Nanobody substitutions against ferrous iron transport protein A

The target is ferrous iron transport protein A from the TACK group: MEAVSLDSVREGARVTVLQINGDGWVRRLYQMGVLPGSKLEVVFNRGFGPLIVRVGDTEISIGRGIARKILVRVDES

The starting binder is a nanobody, numbered sequentially along its chain: EVQLQASGGGLVQAGGSLRLSCAASGSGFTINSWAWYRQSPGKERELVAKSAYGTTTYADSVKGRFTISNDAAKNTVDLQMNSLKPEDTAVYYCNAQIYFRRFPPQPLNGVWGQGTQVTVSS

In silico complex, binder last:
Amino acid sequence: MEAVSLDSVREGARVTVLQINGDGWVRRLYQMGVLPGSKLEVVFNRGFGPLIVRVGDTEISIGRGIARKILVRVDES
Amino acid sequence: EVQLQASGGGLVQAGGSLRLSCAASGSGFTINSWAWYRQSPGKERELVAKSAYGTTTYADSVKGRFTISNDAAKNTVDLQMNSLKPEDTAVYYCNAQIYFRRFPPQPLNGVWGQGTQVTVSS
């Protein structure tokens, strides 16, 4: 299975978080349910500006700089 | 601070048309999606139309008669209401889901406008 950064994932894809490479904002991601093992759906990604991802019933805005530091596996649809 | 202002309501005869508008004011935010809701006295608020992620959704009771549209440059959403019926009489509310561009990862935030009365006479 190949790991990719979250910012590269197309709209509509479902992913599993593998690793988060950062500090200062990692606790905020954890509190919103984004941590290794979490399932996310990429709801909005235009290649610029923030991504919108869905975690459970919650939609979250994630800036591209932070999304580049979130490694995911794209799950089979 | 983000504020929504709805306008365009009023009294109209059955079969007529009205156009509602809602404008967002403030700075530092981006609107992710728009919705219109309505509420008649003694009833629960119901979704009328929603525009999100390139898709529009309508309540069955208004399909074919109402059209939601938005202008991203002006941060506005409109609801064109044609072939109005007395049953459409309600207070109409606009809603937006937003995020603030400068803040770290965050849930989308819902913001509501004040209601605008639409009254359809027979």

Every structure and binding outcome here is a prediction drawn from a computed model, not a measurement.

Under N32F, the predicted affinity of the binder moves downward. In the starting design, our first incumbent, Asn32 of CDR1 only grazes target Ile52 and Glu59. With phenylalanine there, the complex cannot be modelled reliably, so the new contacts are unknown. One inference is that a bulky ring fits poorly at this spot.

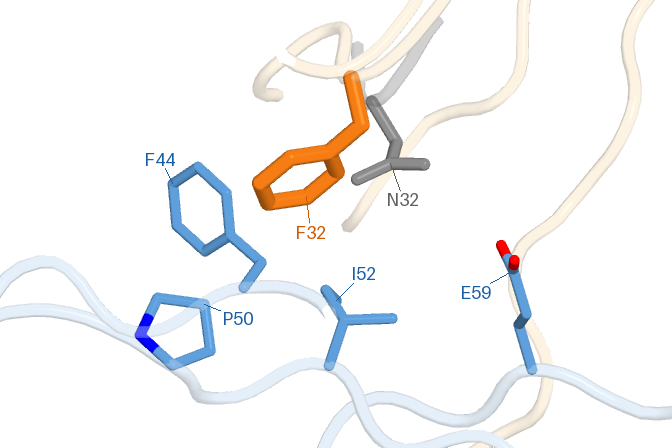
N32F, with the old side chain in gray, the new one in orange, and target Phe44, Pro50, Ile52 and Glu59 in blue. Dashes in these pictures mark polar contacts in a single prediction; a bond that most other predictions lack is treated as absent in the text.

Next is Y53F, and the computed verdict is a loss. Binder Tyr53, in CDR2, rests against target Val43 and Phe44 and hydrogen-bonds to Glu59. Phenylalanine keeps the ring but lacks the hydroxyl, and the variant has no dependable placement on the target. This suggests that the polar tip matters along with the aromatic surface.

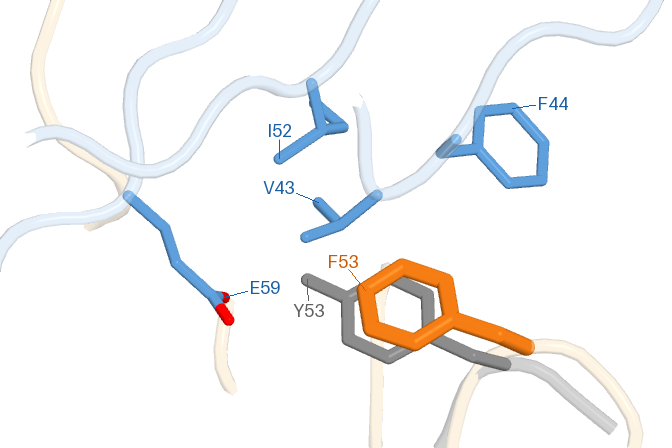
Y53F with target Val43, Phe44, Ile52 and Glu59.

Once Y99I is introduced, the nanobody is predicted to become a weaker binder. Its Tyr99, in CDR3, lies across target Pro50, Ile52 and Ser61. Isoleucine is shorter and branched, and may cover that patch less well than a flat ring, although the bound arrangement is too uncertain to confirm it.

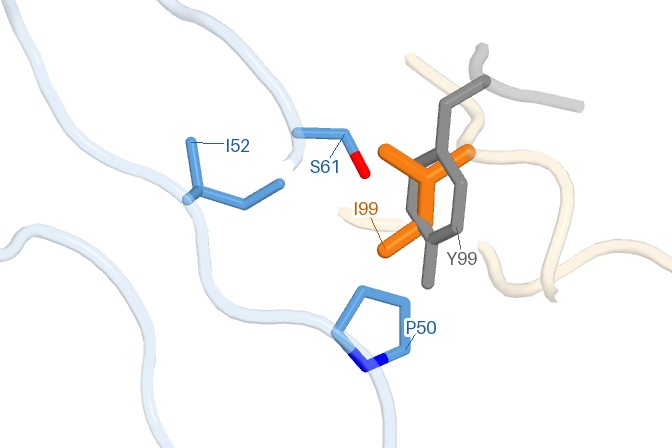
Y99I with target Pro50, Ile52 and Ser61.

Under N32I/Y99W, modelled affinity falls. Both original residues lie by target Ile52, and the variant makes one hydrophobic while enlarging the other. Crowding is conceivable, but no trustworthy structure emerges, and the loss cannot be assigned to either substitution alone.

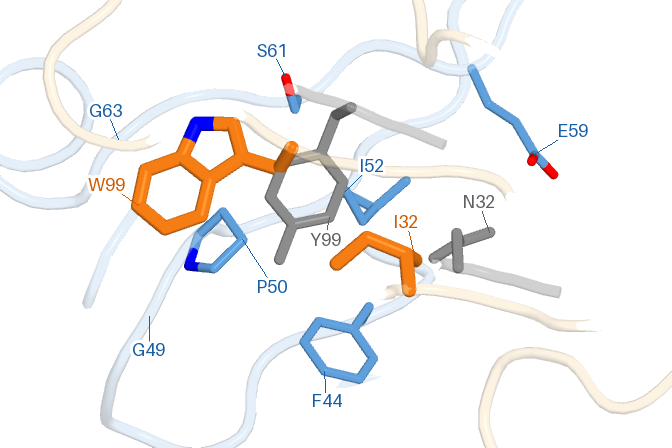
N32I/Y99W with target residues including Phe44, Pro50, Ile52, Glu59 and Ser61.

For Q106N, the predicted verdict is a loss. Binder Gln106, in CDR3, forms a backbone-to-backbone hydrogen bond with Ser61 on a target strand. Asparagine could in principle make the same bond, yet the variant finds no convincing binding position. The contacts do not explain this; perhaps the shorter side chain favors a different loop shape.

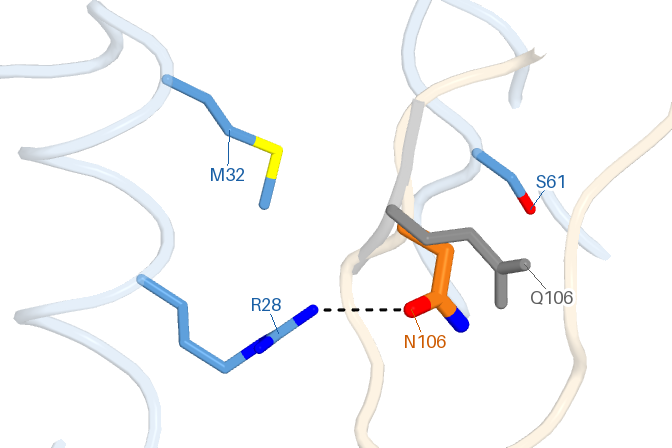
Q106N with target Arg28, Met32 and Ser61.

Once N32W is introduced, the design is expected to bind more weakly. The largest aromatic side chain replaces a small amide that only brushes target Ile52 and Glu59, and the docking again becomes uncertain. Together with the phenylalanine result, this suggests that a light contact need not mean there is room to fill.

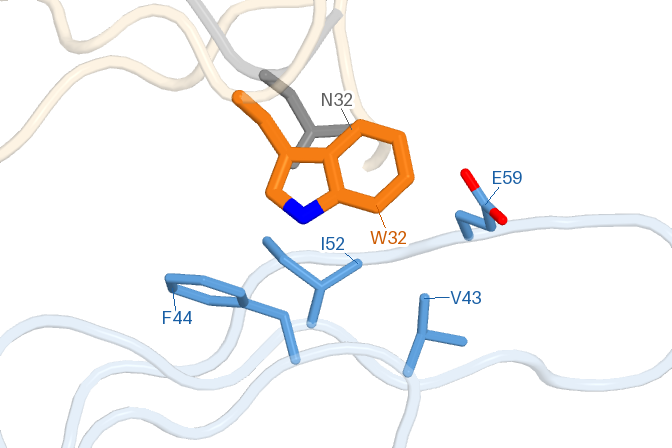
N32W with target Val43, Phe44, Ile52 and Glu59.

Under L108H, computed affinity moves downward. Binder Leu108, in CDR3, sits against target Ile52 and Glu59 and shares a backbone hydrogen bond with the latter. No reliable contacts can be read for histidine, but its polar ring is plausibly a poorer partner for the hydrocarbon side chain of Ile52. The starting design remains the incumbent.

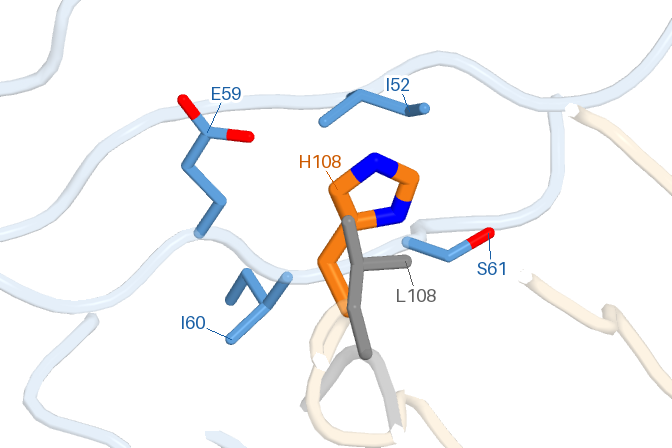
L108H with target Ile52, Glu59, Ile60 and Ser61.

Next is P105I, and the computed verdict is a large gain. Binder Pro105, in CDR3, meets the helical target residues Arg28, Leu29 and Ile66. Isoleucine keeps these partners and also reaches target Trp25. The neighboring binder residue, Pro104, gives up target Arg28, settles against Ile66 and gains a backbone hydrogen bond with Gly63.

A branched hydrophobic side chain suits this largely nonpolar patch, and removing the proline ring also relaxes a constraint on the backbone. The gain may therefore come from both better packing and a reseated loop. P105I is carried forward in the new incumbent.

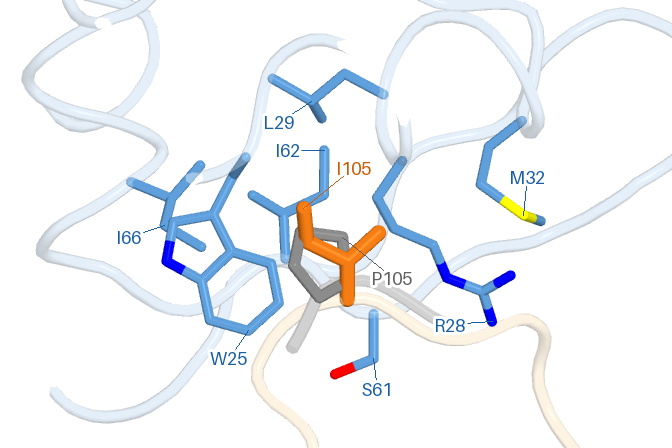
P105I with target Trp25, Arg28, Leu29, Met32, Ser61, Ile62 and Ile66.

Once N32R/P107N is introduced, the nanobody is predicted to become a much weaker binder. Its Arg32 leans on target Phe44 instead of grazing Ile52 and Glu59. In CDR3, the packing of Pro107 against target Met32 gives way to glancing contacts between Asn107 and target Met32, Thr58, Glu59 and Ile60. Binder Tyr99 also loses target Ile52.

Other contacts appear: binder Gln97 hydrogen-bonds to target Glu59, while binder Ile105 and Leu108 reach target Met32 and Ser61, respectively. These apparently fail to make up for the lost nonpolar packing, though neither substitution can be blamed separately.

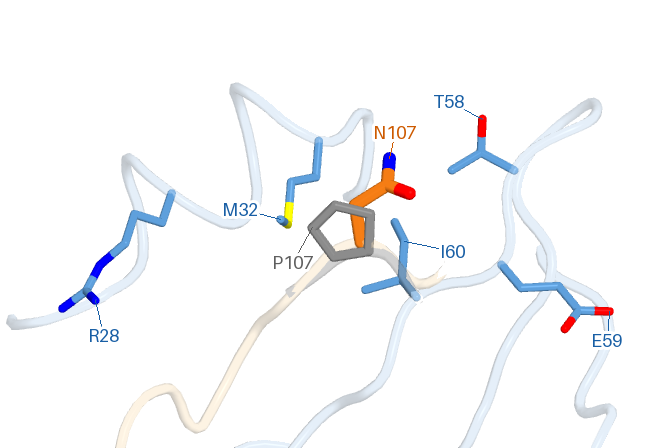
P107N with target Arg28, Met32, Thr58, Glu59 and Ile60.

Under Q106L, predicted affinity drops steeply. The incumbent has the backbone bond from Gln106 to target Ser61, whereas this variant cannot be placed with any certainty. Both a shorter amide and a hydrophobic side chain thus fare worse than glutamine, which may support the loop in a way its target contacts do not reveal.

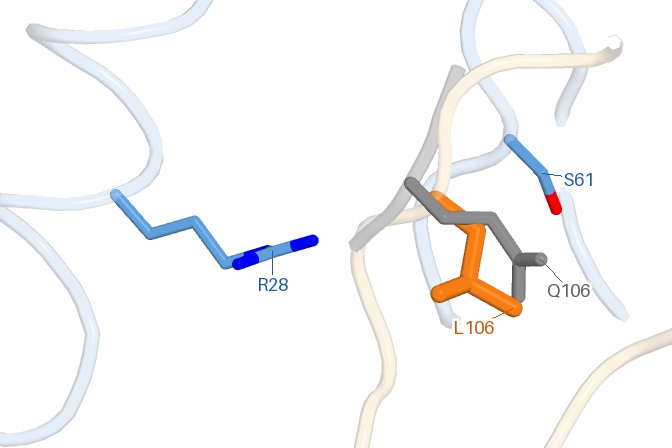
Q106L with target Arg28 and Ser61.

For Q97K/N109Q, the modelled verdict is a gain. Neither CDR3 position holds a persistent contact with the target before or after, so the contacts offer no explanation. The added positive charge or a change in loop preferences could contribute, but the two substitutions are not tested apart. Both join P105I in the incumbent.

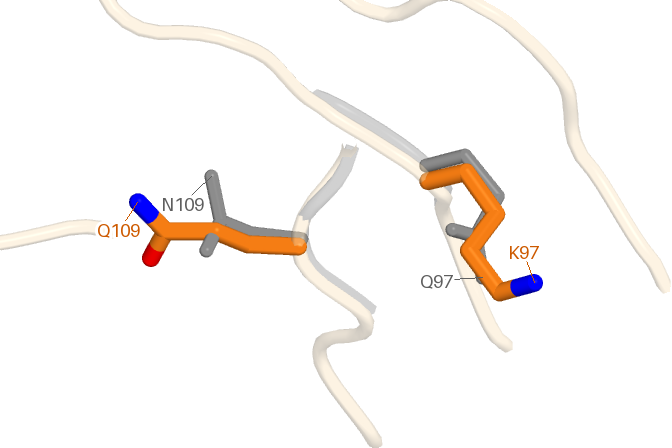
Q97K/N109Q, with no target residue near enough to be drawn.

Once F100Y is introduced, the design is expected to bind neither more tightly nor more weakly. This CDR3 position has no lasting target contact with either ring, so the added hydroxyl presumably finds no partner there. The incumbent keeps Phe100.

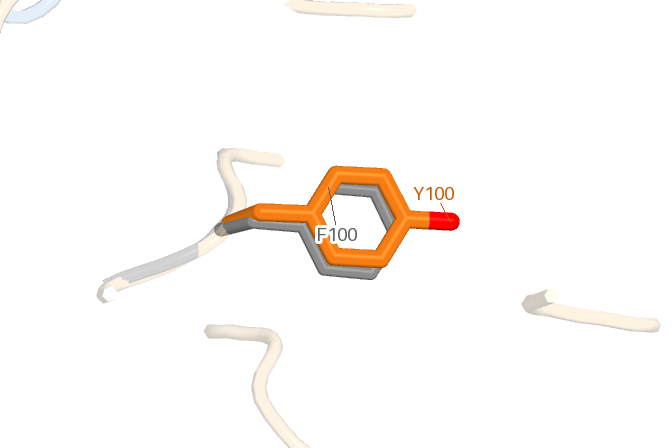
F100Y, with no target residue within drawing range.

Under Y53D/Y99I, computed affinity moves sharply downward. Binder Asp53 still touches target Phe44, but loses the packing on Val43 and the hydrogen bond to Glu59, and brings a negative charge close to target Glu11. Binder Ile99 retains target Pro50, Ile52 and Ser61, and binder Asn32 now presses on Ile52.

Charge repulsion and the missing ring at position 53 are plausible costs. However, Y99I alone is also unfavorable in the starting design, so aspartate cannot be assumed to cause the whole loss. Touching the same residues need not mean fitting them equally well.

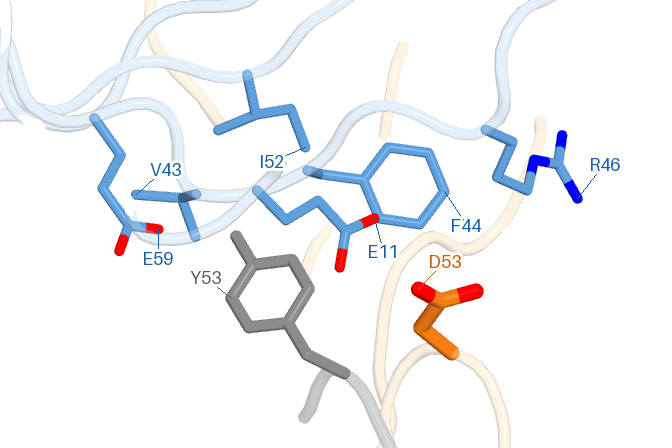
Y53D with target Glu11, Val43, Phe44, Arg46, Ile52 and Glu59.

Next is N32A, and the predicted verdict is a gain. Alanine keeps a faint contact with target Ile52 and drops the one with Glu59, while binder Tyr53 gains packing against Ile52. A reasonable inference is that trimming position 32 lets the tyrosine settle more fully onto the target. That agrees with the losses in every variant carrying a bulkier residue here. N32A enters the incumbent.

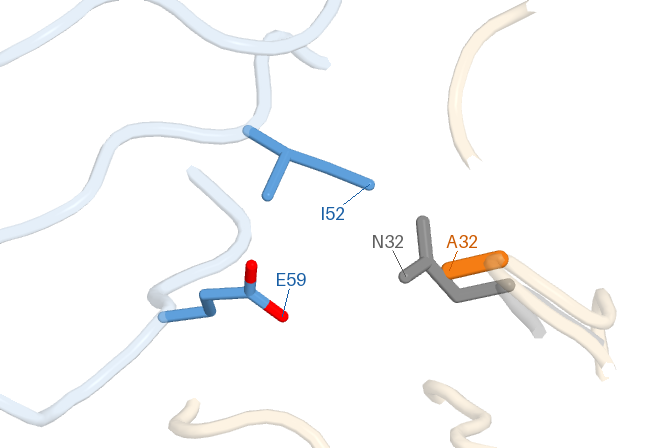
N32A with target Ile52 and Glu59.

Once P104L is introduced, modelled binding stays about the same. In the incumbent, Pro104 of CDR3 lies against target Trp25 and Ile66 and makes its backbone bond to Gly63. Leucine loses Trp25 but preserves the rest, which suggests that the proline ring itself is dispensable. With no advantage to leucine, Pro104 stays.

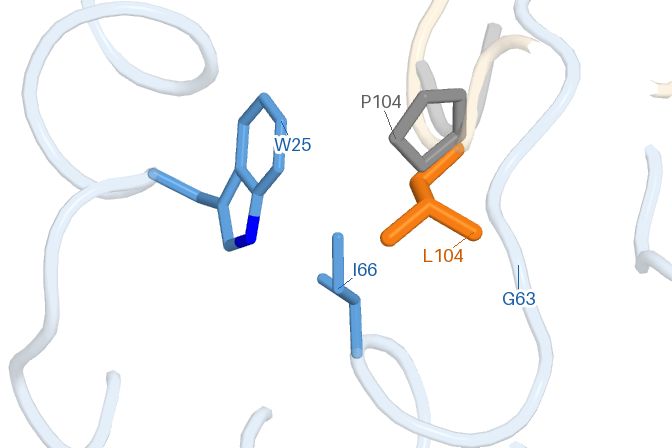
P104L with target Trp25, Gly63 and Ile66.

Under R102D, predicted affinity is essentially unmoved. Neither arginine nor aspartate at this CDR3 position engages the target consistently, which probably explains why even a charge reversal is tolerated. The incumbent keeps Arg102.

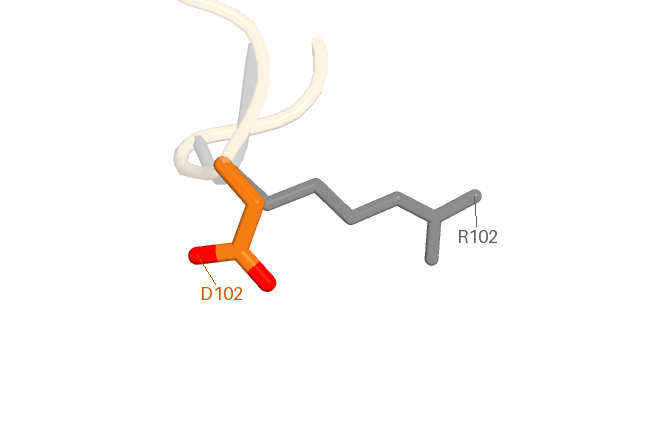
R102D, with no target residue close enough to appear.

The best design overall is N32A/Q97K/P105I/N109Q, which has a confidently modelled interface and is predicted to bind far better than the start: EVQLQASGGGLVQAGGSLRLSCAASGSGFTIASWAWYRQSPGKERELVAKSAYGTTTYADSVKGRFTISNDAAKNTVDLQMNSLKPEDTAVYYCNAKIYFRRFPIQPLQGVWGQGTQVTVSS

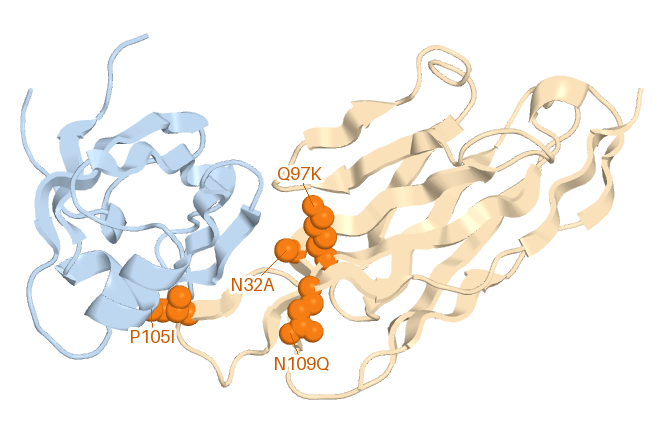
The whole final complex, with the target in pale blue, the binder in pale orange, and the side chains that differ from the start as orange spheres.

Against this target, the predictions favor a binder that combines nonpolar packing with backbone hydrogen bonds. Binder positions 104, 106 and 108 bond to the backbone of target Gly63, Ser61 and Glu59, respectively. Position 104 accepts proline or leucine, while glutamine at 106 and leucine at 108 outperform the replacements tried. At 105, the predictions strongly prefer hydrophobic isoleucine to proline; in the final design it meets target Trp25, Arg28, Leu29, Met32 and Ile66, with binder Pro107 also resting on Met32.

Around the target strands, the predictions favor two tyrosines. Binder Tyr53 covers target Val43, Phe44, Ile52 and Glu59 and hydrogen-bonds to that glutamate, and binder Tyr99 covers target Pro50, Ile52 and Ser61. Binder position 32 does best with a small side chain, alanine. Away from direct contact, Lys97 and Gln109 are favored as a pair, and positions 100 and 102 tolerate the changes tried. The predictions argue against bulk at binder position 32, replacing either tyrosine or Gln106, and histidine at 108. Less certainly, since each comes with a second substitution, they also disfavor an acidic residue at 53 near target Glu11 and asparagine at 107.